Swapping side chains in a minibinder for 8-oxo-dGTP diphosphatase

The target is 8-oxo-dGTP diphosphatase from Acholeplasmatales.

Target sequence: MEFIYTLAFIKRNNEILMMNRLKQPWKGMWNGIGGKRHRNETPLDCILREIKEETGININLDQIKDKGLCTWNKDFTAQDSGLHLFLVNLDNDFTYQTPVATDEGIIEWKSIEWLVDKDNLGVSYNIPYFLENVCFNEKRYHYHCTFDGNILAKVEVEEI

Starting binder: GRQRLVFEAPNPDAPDGRARLTVEFPESIDPRDALAALYQMLAAMLEASDDDDDDDDDGGFSEAQRESIQSYLQQAAAALKDDDALRRLVERQ

The predicted pose of the binder on its target:
């Protein structure tokens, strides 16, 4: 089943390409690169297009891994209720100069070592666990969210 | 085997004014790792759905749904920084 949203995290050596978004409500939060699928576009086609549009980087198919998906609906079958998650592994010597200012925020390489430093006041504590899991855990997960009306009531996590 | 984290938050749309989120995950996943993954997933959902705050956008969440997600995101962030808070999430199982 293919869902409307895509998101990718882009890794080079021990660095992650981060976008620090300027828009509310999540101003200043770390984010990946992603967006909505066009009609007739697969999730993979979408994320490759979004990465090219936002960063200018061309990704080879052997560089990108499907890391799972998040779905949400009141009954699992609701259409347009999901996000596909990807990891991109670039060559360790890939050249891409940062910082880059864009209309959506600032793009910058951040070392994983810097991001996981407990004394680093510029990152939240979840970054070490997130990056390590996404970058090095080979397993894929499906997060299914069940809303009861407007209330998020349940999340079920399954390995896929 | 499955494990569970339980969140509660004030919510005027809930029958008794408090909503409850249950997160169920395989026993093989460390609760702290599950919490970090949950935080990132909730944040990603909000970012992806909020790039165009338009009611005509079929893929988005309602304002009330976004408030529900935001309340749990704040609790997850706090629990990642505080072992007592994490313990309380697990103890509600």
């Amino acid at each position: 089943m293919e869902f409307i949203y895509t998101l990718a995290f882009i890794k080079r050596n021990n660095e992650i390409l981060m976008m620090n978004r300027l828009k509310q409500p999540w101003k200043g939060m770390w984010n990946g690169i992603g967006g909505k699928r066009h009609r007739n576009e697969t999730p993979l086609d979408c994320i490759l297009r979004e990465i090219k549009e936002e960063t200018g980087i061309n990704i080879n198919l052997d560089q990108i891994k499907d890391k799972g998906l998040c779905t949400w609906n009141k009954d699992f079958t609701a259409q347009d209720s999901g996000l596909h998650l990807f990891l991109v592994n670039l060559d360790n010597d890939f050249t891409y100069q940062t910082p880059v200012a864009t209309d959506e925020g600032i793009i910058e390489w951040k070392s994983i070592e810097w991001l996981v430093d407990k004394d680093n006041l510029g990152v939240s504590y979840n970054i070490p666990y997130f990056l390590e899991n996404v970058c090095f855990n080979e397993k894929r997960y499906h997060y299914h969210c069940t809303f009861d009306g407007n209330i998020l009531a349940k999340v079920e996590v399954e390995e896929i | 085997g499955r494990q569970r984290l339980v969140f509660e938050a004030p919510n005027p749309d809930a029958p008794d004014g408090r909503a409850r989120l249950t997160v169920e995950f395989p026993e093989s996943i460390d609760p702290r790792d599950a919490l970090a993954a949950l935080y990132q997933m909730l944040a990603a959902m909000l970012e992806a759905s909020d790039d165009d705050d338009d009611d005509d956008d079929d893929g988005g969440f309602s304002e009330a749904q976004r408030e529900s997600i935001q309340s749990y995101l704040q609790q997850a962030a706090a629990a990642l920084k505080d072992d007592d808070a994490l313990r309380r999430l697990v103890e509600r199982q």

All structures and binding effects here are computed rather than measured, and they could be mistaken.

Can you tell me whether alanine in place of the binder's Glu24, with leucine in place of Met41, damages the interface? Prediction: yes, binding likely suffers. In the parent sequence, the backbone of strand residue 24 hydrogen-bonds to the target's Val155 and Val157, while Met41, on the first helix, rests against the target's Cys70, Tyr143 and Cys145. The candidate yields no reliable bound structure, so the cause is unclear, and the parent stays.

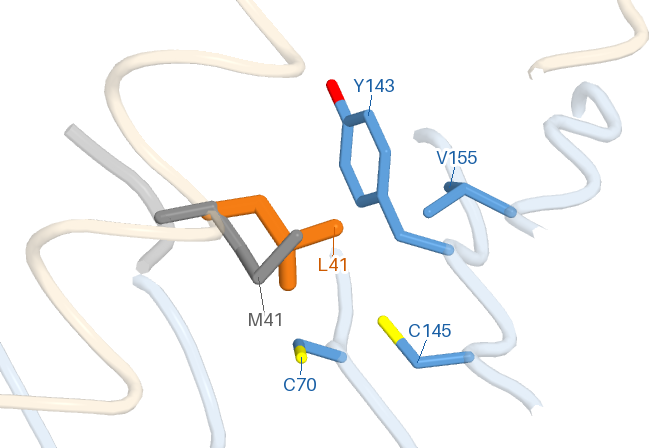
Leucine in place of Met41 near the target's Cys70, Tyr143 and Cys145, with the old side chain gray, the new one orange and target residues blue. Only one of the repeated predictions is pictured each time, with dashes for its possible hydrogen bonds; some don't hold up in repeat predictions, and the text doesn't count them.

Suppose the first helix takes phenylalanine in place of Gln40, glutamine in place of Ala43 and methionine in place of Ala48. Candidate and parent bind about equally: true or false? Prediction: false; the candidate binds better. Gln40 lies against the target's Phe130, whereas Phe40 reaches its Phe9, Leu85, Ile127 and Leu131, greasy surroundings that should suit an aromatic ring. Met48 keeps the target's Tyr5 and adds Gly34, while Gln43 finds no lasting partner. Better burial plausibly helps, though no swap can claim the credit alone. All three carry forward.

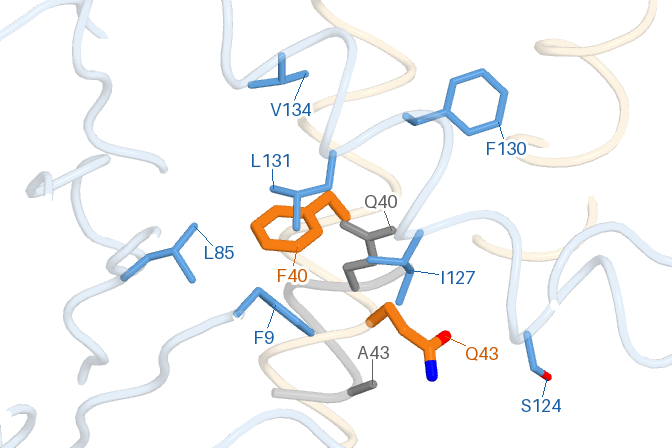
Phenylalanine and glutamine in place of Gln40 and Ala43, with the target's Phe9, Leu85, Ile127, Phe130 and Leu131.

Does asparagine in place of Ser68, on the second helix, raise, lower or preserve binding? Prediction: it raises it. Both side chains hydrogen-bond to the backbone of the target's Leu152, but asparagine also leans on the neighboring Ile151. The gain belongs to this swap, probably because a slightly longer polar group adds packing while keeping the bond. Asn68 joins the parent sequence.

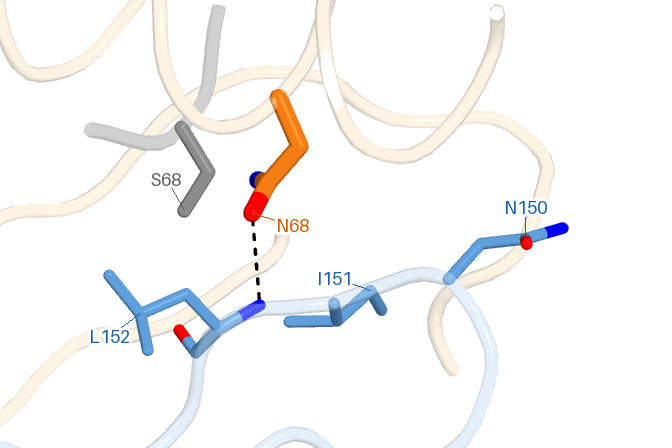
Asparagine in place of Ser68 beside the target's Asn150, Ile151 and Leu152.

Could lysine in place of Glu24, tyrosine in place of Asp52, methionine in place of Phe61 and isoleucine in place of Asn68 cost the binder some grip? Prediction: yes, the grip loosens greatly. Lysine might seem attractive, since Glu24 sits near the target's likewise negative Glu156. But isoleucine's side chain cannot make Asn68's hydrogen bond, and methionine removes a ring that nestles against the target's Trp72 and Phe147. Asp52 only grazes the target. With no dependable model of this complex, those losses remain suspects only. The parent stays.

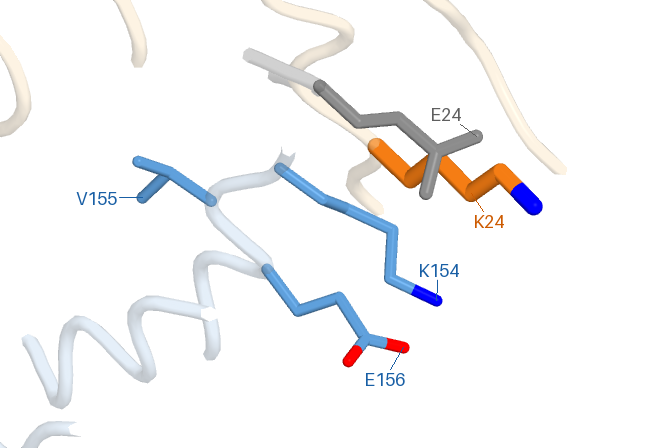
Lysine in place of Glu24 near the target's Lys154, Val155 and Glu156.

Would you say that lysine in place of Arg20, valine in place of Asp52 and leucine in place of Phe61 harm the interface? Prediction: yes, binding likely weakens. Positions 20 and 52 hardly engage the target before or after. The clearest change is in the binder's loop, where Leu61 still meets the target's Phe147 but no longer its Trp72. A broad ring may be needed to span both aromatic partners. None of the swaps is kept.

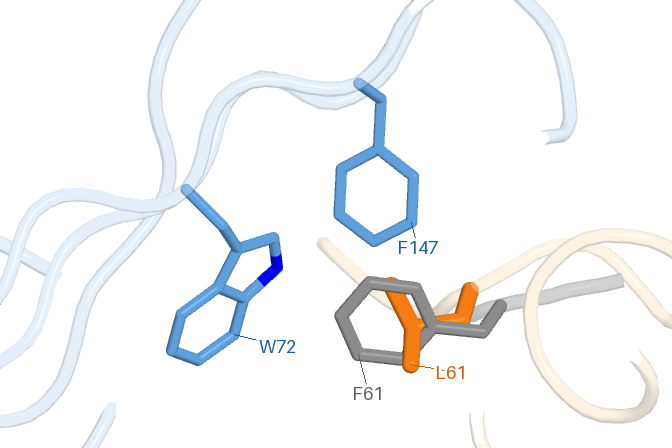
Leucine in place of Phe61 with the target's Trp72 and Phe147.

With glycine in place of Arg20, threonine in place of Gln65 and phenylalanine in place of Tyr72, the binder holds about as well as its parent: true or false? Prediction: false; it binds much worse. On the second helix, Thr65 gives up glutamine's hydrogen bond to the backbone of the target's Gly149 but forms others to Asp75 and Asn150. The binder's Phe72 settles against the target's Leu152. These contacts hardly explain so large a drop, although glycine's flexibility could unsettle the binder's strand. The parent stands.

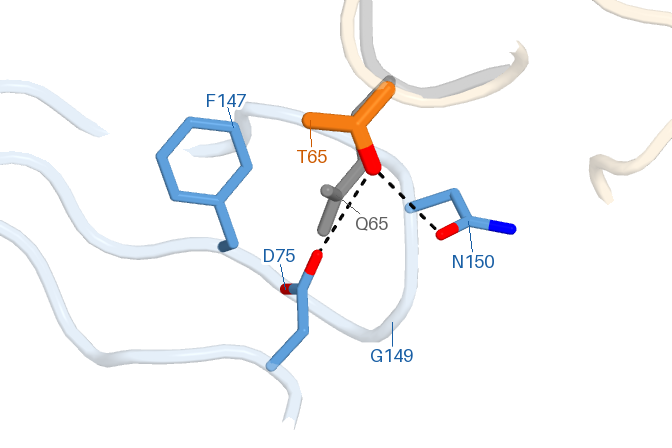
Threonine in place of Gln65 among the target's Asp75, Phe147, Gly149 and Asn150.

Take tyrosine in place of Ala19, isoleucine in place of Leu21, glutamine in place of Asp56 and tyrosine in place of Lys81. Does binding rise, fall or hold? Prediction: it falls steeply. Tyr19 still touches the target's Ile151, and Tyr81 gains a hydrogen bond to the backbone of the target's Tyr125. However, Ile21 loses the target's Lys154, neutral Gln56 forfeits a salt bridge to its Lys36, and the binder's Asp13 lets go of its Asn150. The losses seem to outweigh the gains, and the candidate is dropped.

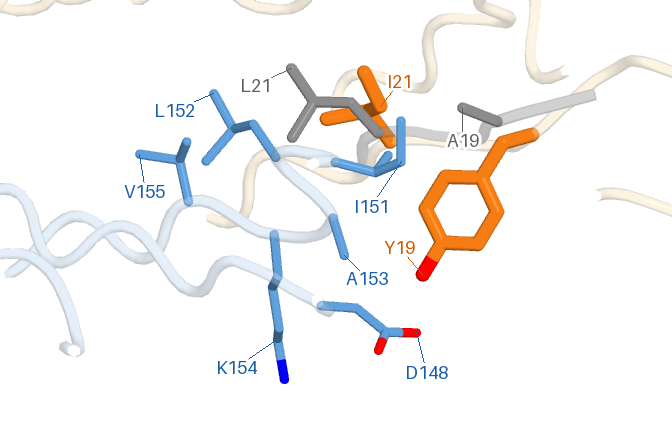
Isoleucine and tyrosine in place of Leu21 and Ala19, along the target's Ile151 to Val155.

Could alanine in place of Leu21, with glutamate in place of Phe61, weaken the binder's hold? Prediction: yes, severely. Leu21 lies across the target's Leu152, Ala153 and Lys154, while little Ala21 reaches only Ala153. Glu61 leaves the target's Trp72 and Phe147, making just a backbone hydrogen bond to its Asn150, and the binder shifts position. Shrinking one hydrophobic side chain and replacing another with a charge probably removes important anchoring. The parent stays.

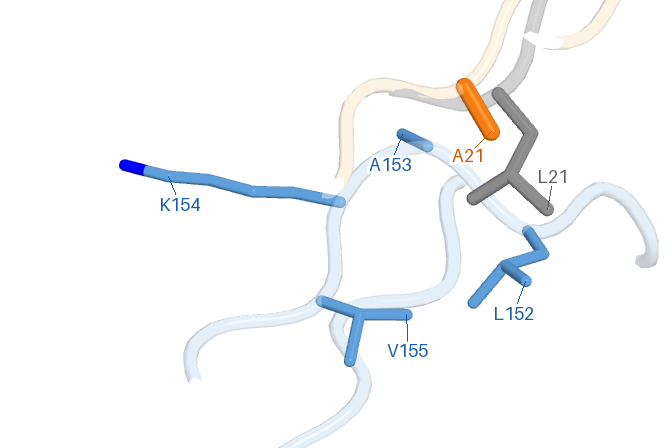
Alanine in place of Leu21 facing the target's Leu152 to Val155.

Can you tell me whether alanine in place of Glu24, by itself, damages the interface? Prediction: no, binding likely holds. The hydrogen bonds to the target's Val155 and Val157 come from the backbone, so they survive. The like charge near the target's Glu156 disappears, but so does a salt bridge from the binder's Arg2 to the target's Glu158. The glutamate side chain appears dispensable, yet with no gain the parent keeps it.

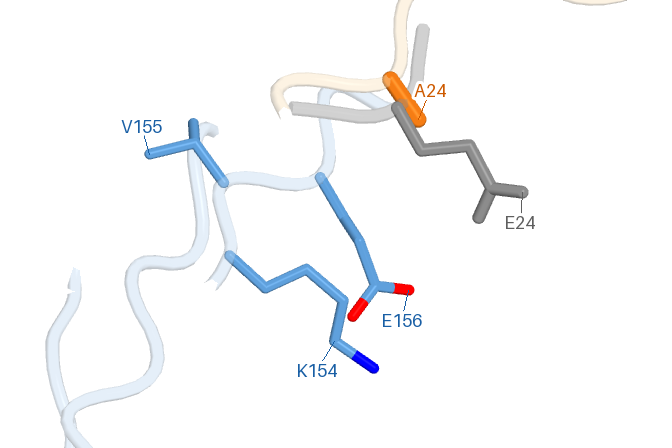
Alanine in place of Glu24 opposite the target's Lys154, Val155 and Glu156.

Now take leucine in place of Arg20, alanine in place of Arg32, isoleucine in place of Leu38 and leucine in place of Tyr39. Binding stays about equal: true or false? Prediction: false; this candidate binds worse. Positions 20 and 32 contribute little contact either way. Ile38 keeps the target's Val155 and adds Tyr143, and Leu39 keeps its Asn126. Little here explains the decline, although the binder's Asp13 again loses the target's Asn150. The parent is retained.

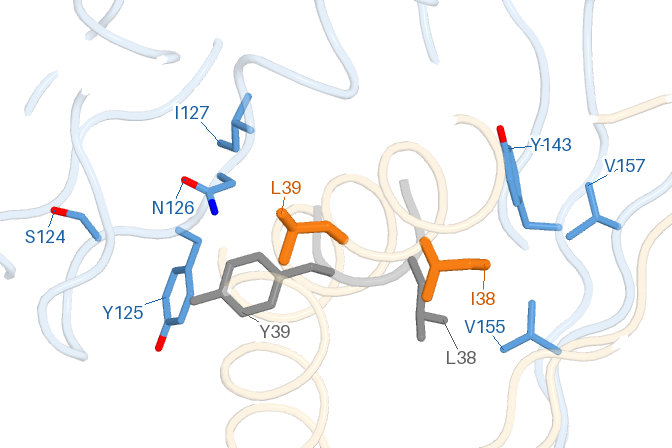
Leucine and isoleucine in place of Tyr39 and Leu38, near the target's Asn126, Tyr143 and Val155.

What happens to binding with aspartate in place of Leu21, asparagine in place of both Arg32 and Tyr39, and valine in place of Gln65: up, down or unchanged? Prediction: far down. No trustworthy complex emerges, so we can reason only from the parent. Aspartate would put a charge where Leu21 covers the target's strand, and valine's side chain cannot repeat Gln65's hydrogen bond to the target's Gly149. Either could hurt, and all four swaps are discarded.

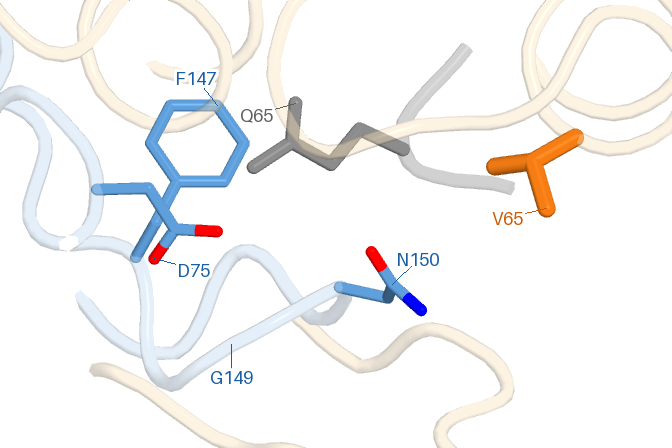
Valine in place of Gln65, overlaid on the parent's pose, with the target's Asp75, Phe147, Gly149 and Asn150.

Could histidine in place of Tyr39, with leucine in place of Met41, cost the binder any grip? Prediction: no, the grip tightens. His39 stays against the target's Asn126 and adds a hydrogen bond to it, a natural pairing of polar groups. Leu41 preserves methionine's contacts with the target's Cys70 and Tyr143. The new bond may be what helps, but neither swap is tested alone. Both carry forward, even though Leu41 belonged to the first, less favorable candidate: context matters.

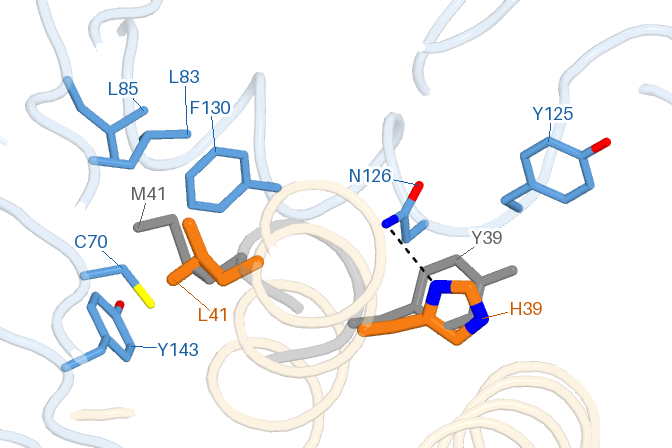
Leucine and histidine in place of Met41 and Tyr39, with the target's Cys70, Asn126 and Tyr143.

Would you expect alanine in place of Glu24, methionine in place of Phe25, serine in place of Ala64 and methionine in place of Ala76 to harm the interface? Prediction: no, they likely benefit binding. Ala24 keeps the strand pairing, Met25 and Ser64 keep their predecessors' contacts with the target's Val157 and Asn150 respectively, and Met76 has no steady partner. Elsewhere, the binder's Ile69 and Lys81 pick up the target's Leu152 and Tyr125. Since Ala24 alone made no difference earlier, the gain may reflect a subtle repacking by the others. All four enter the parent sequence.

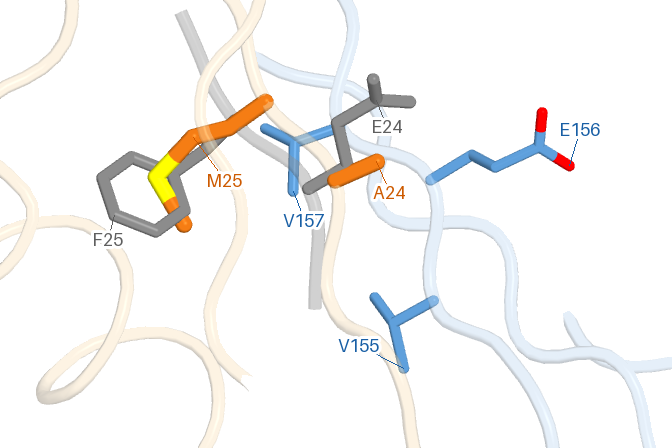
Alanine and methionine in place of Glu24 and Phe25, beside the target's Val155, Glu156 and Val157.

Tryptophan in place of Pro26, with tyrosine in place of Gln65, leaves binding about equal: true or false? Prediction: false; binding is far weaker. Pro26 sits against the target's Val157, which bulky Trp26 merely brushes. Tyr65 meets the target's Phe147 and Asn150 but loses glutamine's hydrogen bonds to Asp75 and the Gly149 backbone. Large rings apparently cannot stand in for these closer fits, and the parent stays.

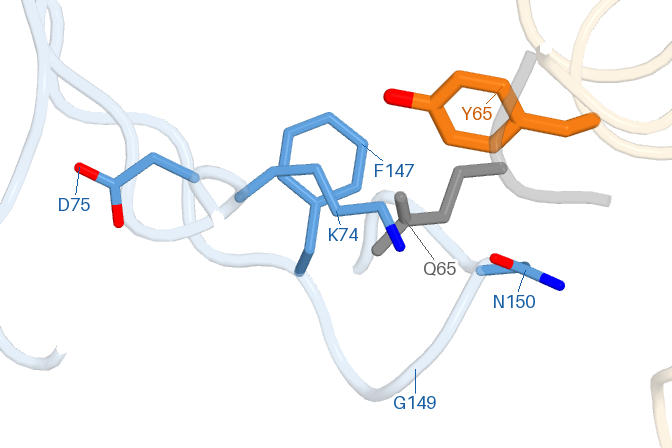
Tyrosine in place of Gln65 among the target's Asp75, Phe147, Gly149 and Asn150.

Do isoleucine in place of both Asn11 and Arg32, methionine in place of Ala34 and glutamine in place of Asp58 raise, lower or preserve binding? Prediction: they lower it. Ile11 keeps the target's Ile151, and Met34 gains packing on its Tyr143 and Val157. But Ile32 loses the target's Tyr129, which arginine reaches in this parent. In the loop, Gln58 trades hydrogen bonds to the target's Tyr5 and Lys74 for a backbone bond to its Ser81. The added packing seems not to compensate, so nothing is kept.

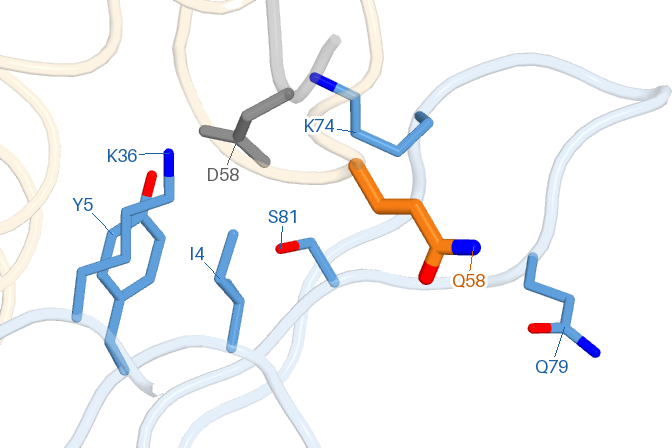
Glutamine in place of Asp58 near the target's Tyr5, Lys74 and Ser81.

Could serine in place of Ala14, valine in place of Ala24, tryptophan in place of Phe40 and valine in place of Met45 loosen the grip? Prediction: yes, it slackens. Ser14 loses a marginal touch, and Val24 maintains the strand pairing. Trp40 keeps phenylalanine's partners and adds the target's Leu85 and Asn126, while shorter Val45 keeps the target's Trp72 but exchanges Phe147 for Leu83. Crowding at 40 or lost reach at 45 could be responsible. The parent stays.

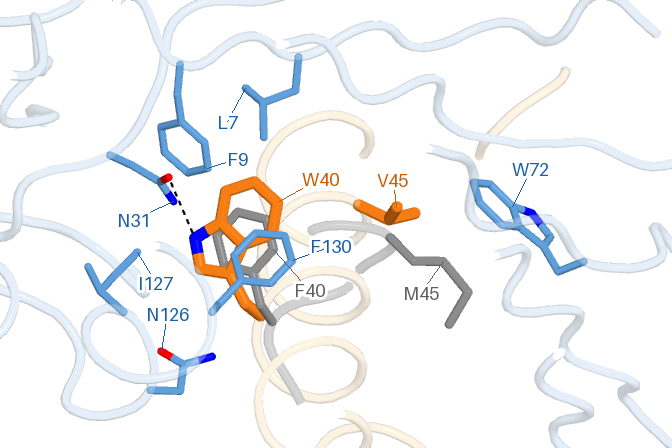
Tryptophan and valine in place of Phe40 and Met45, with the target's Phe9, Trp72, Ile127 and Phe130.

The best design overall is that parent, with Ala24, Met25, His39, Phe40, Leu41, Gln43, Met48, Ser64, Asn68 and Met76. It is predicted to bind far better than the start, through a confidently modelled interface.

Final binder: GRQRLVFEAPNPDAPDGRARLTVAMPESIDPRDALAALHFLLQAMLEMSDDDDDDDDDGGFSESQRENIQSYLQQMAAALKDDDALRRLVERQ

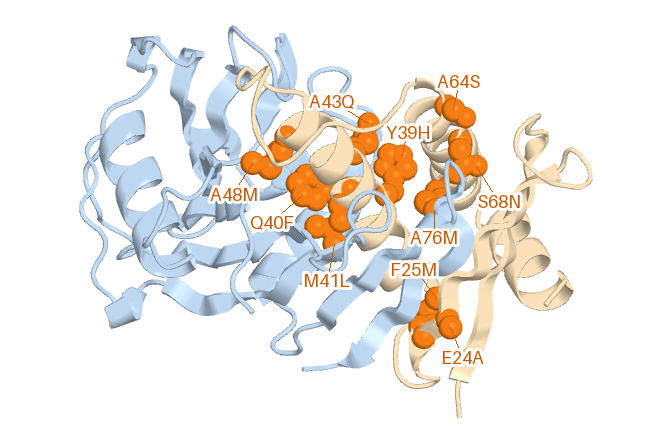
The final complex, with the target pale blue, the binder pale orange and side chains that differ from the start as orange spheres.

So what does this target want? The predictions favor a binder strand whose backbone, at positions 22 and 24, pairs with the target's Ala153, Val155 and Val157, flanked by Leu21 and Pro26. On the first helix, they favor phenylalanine at 40 against the target's Phe9, Ile127 and Phe130, and hydrophobic chains at 41, 45 and 48. The binder's Phe61 and Met45 share the target's Trp72 and Phe147.

At polar sites, the predictions favor side chains that hydrogen-bond: the binder's His39 to the target's Asn126, Asp58 to Tyr5, Asp13 to Asn150, Gln65 to Asp75 and Gly149, and Asn68 to the Leu152 backbone. They argue against shrinking or charging Leu21 or Phe61, replacing Gln65, and adding bulk at the expense of existing hydrogen bonds. Only Asn68 shows a predicted gain on its own, so most of these preferences are inferred from swaps made together.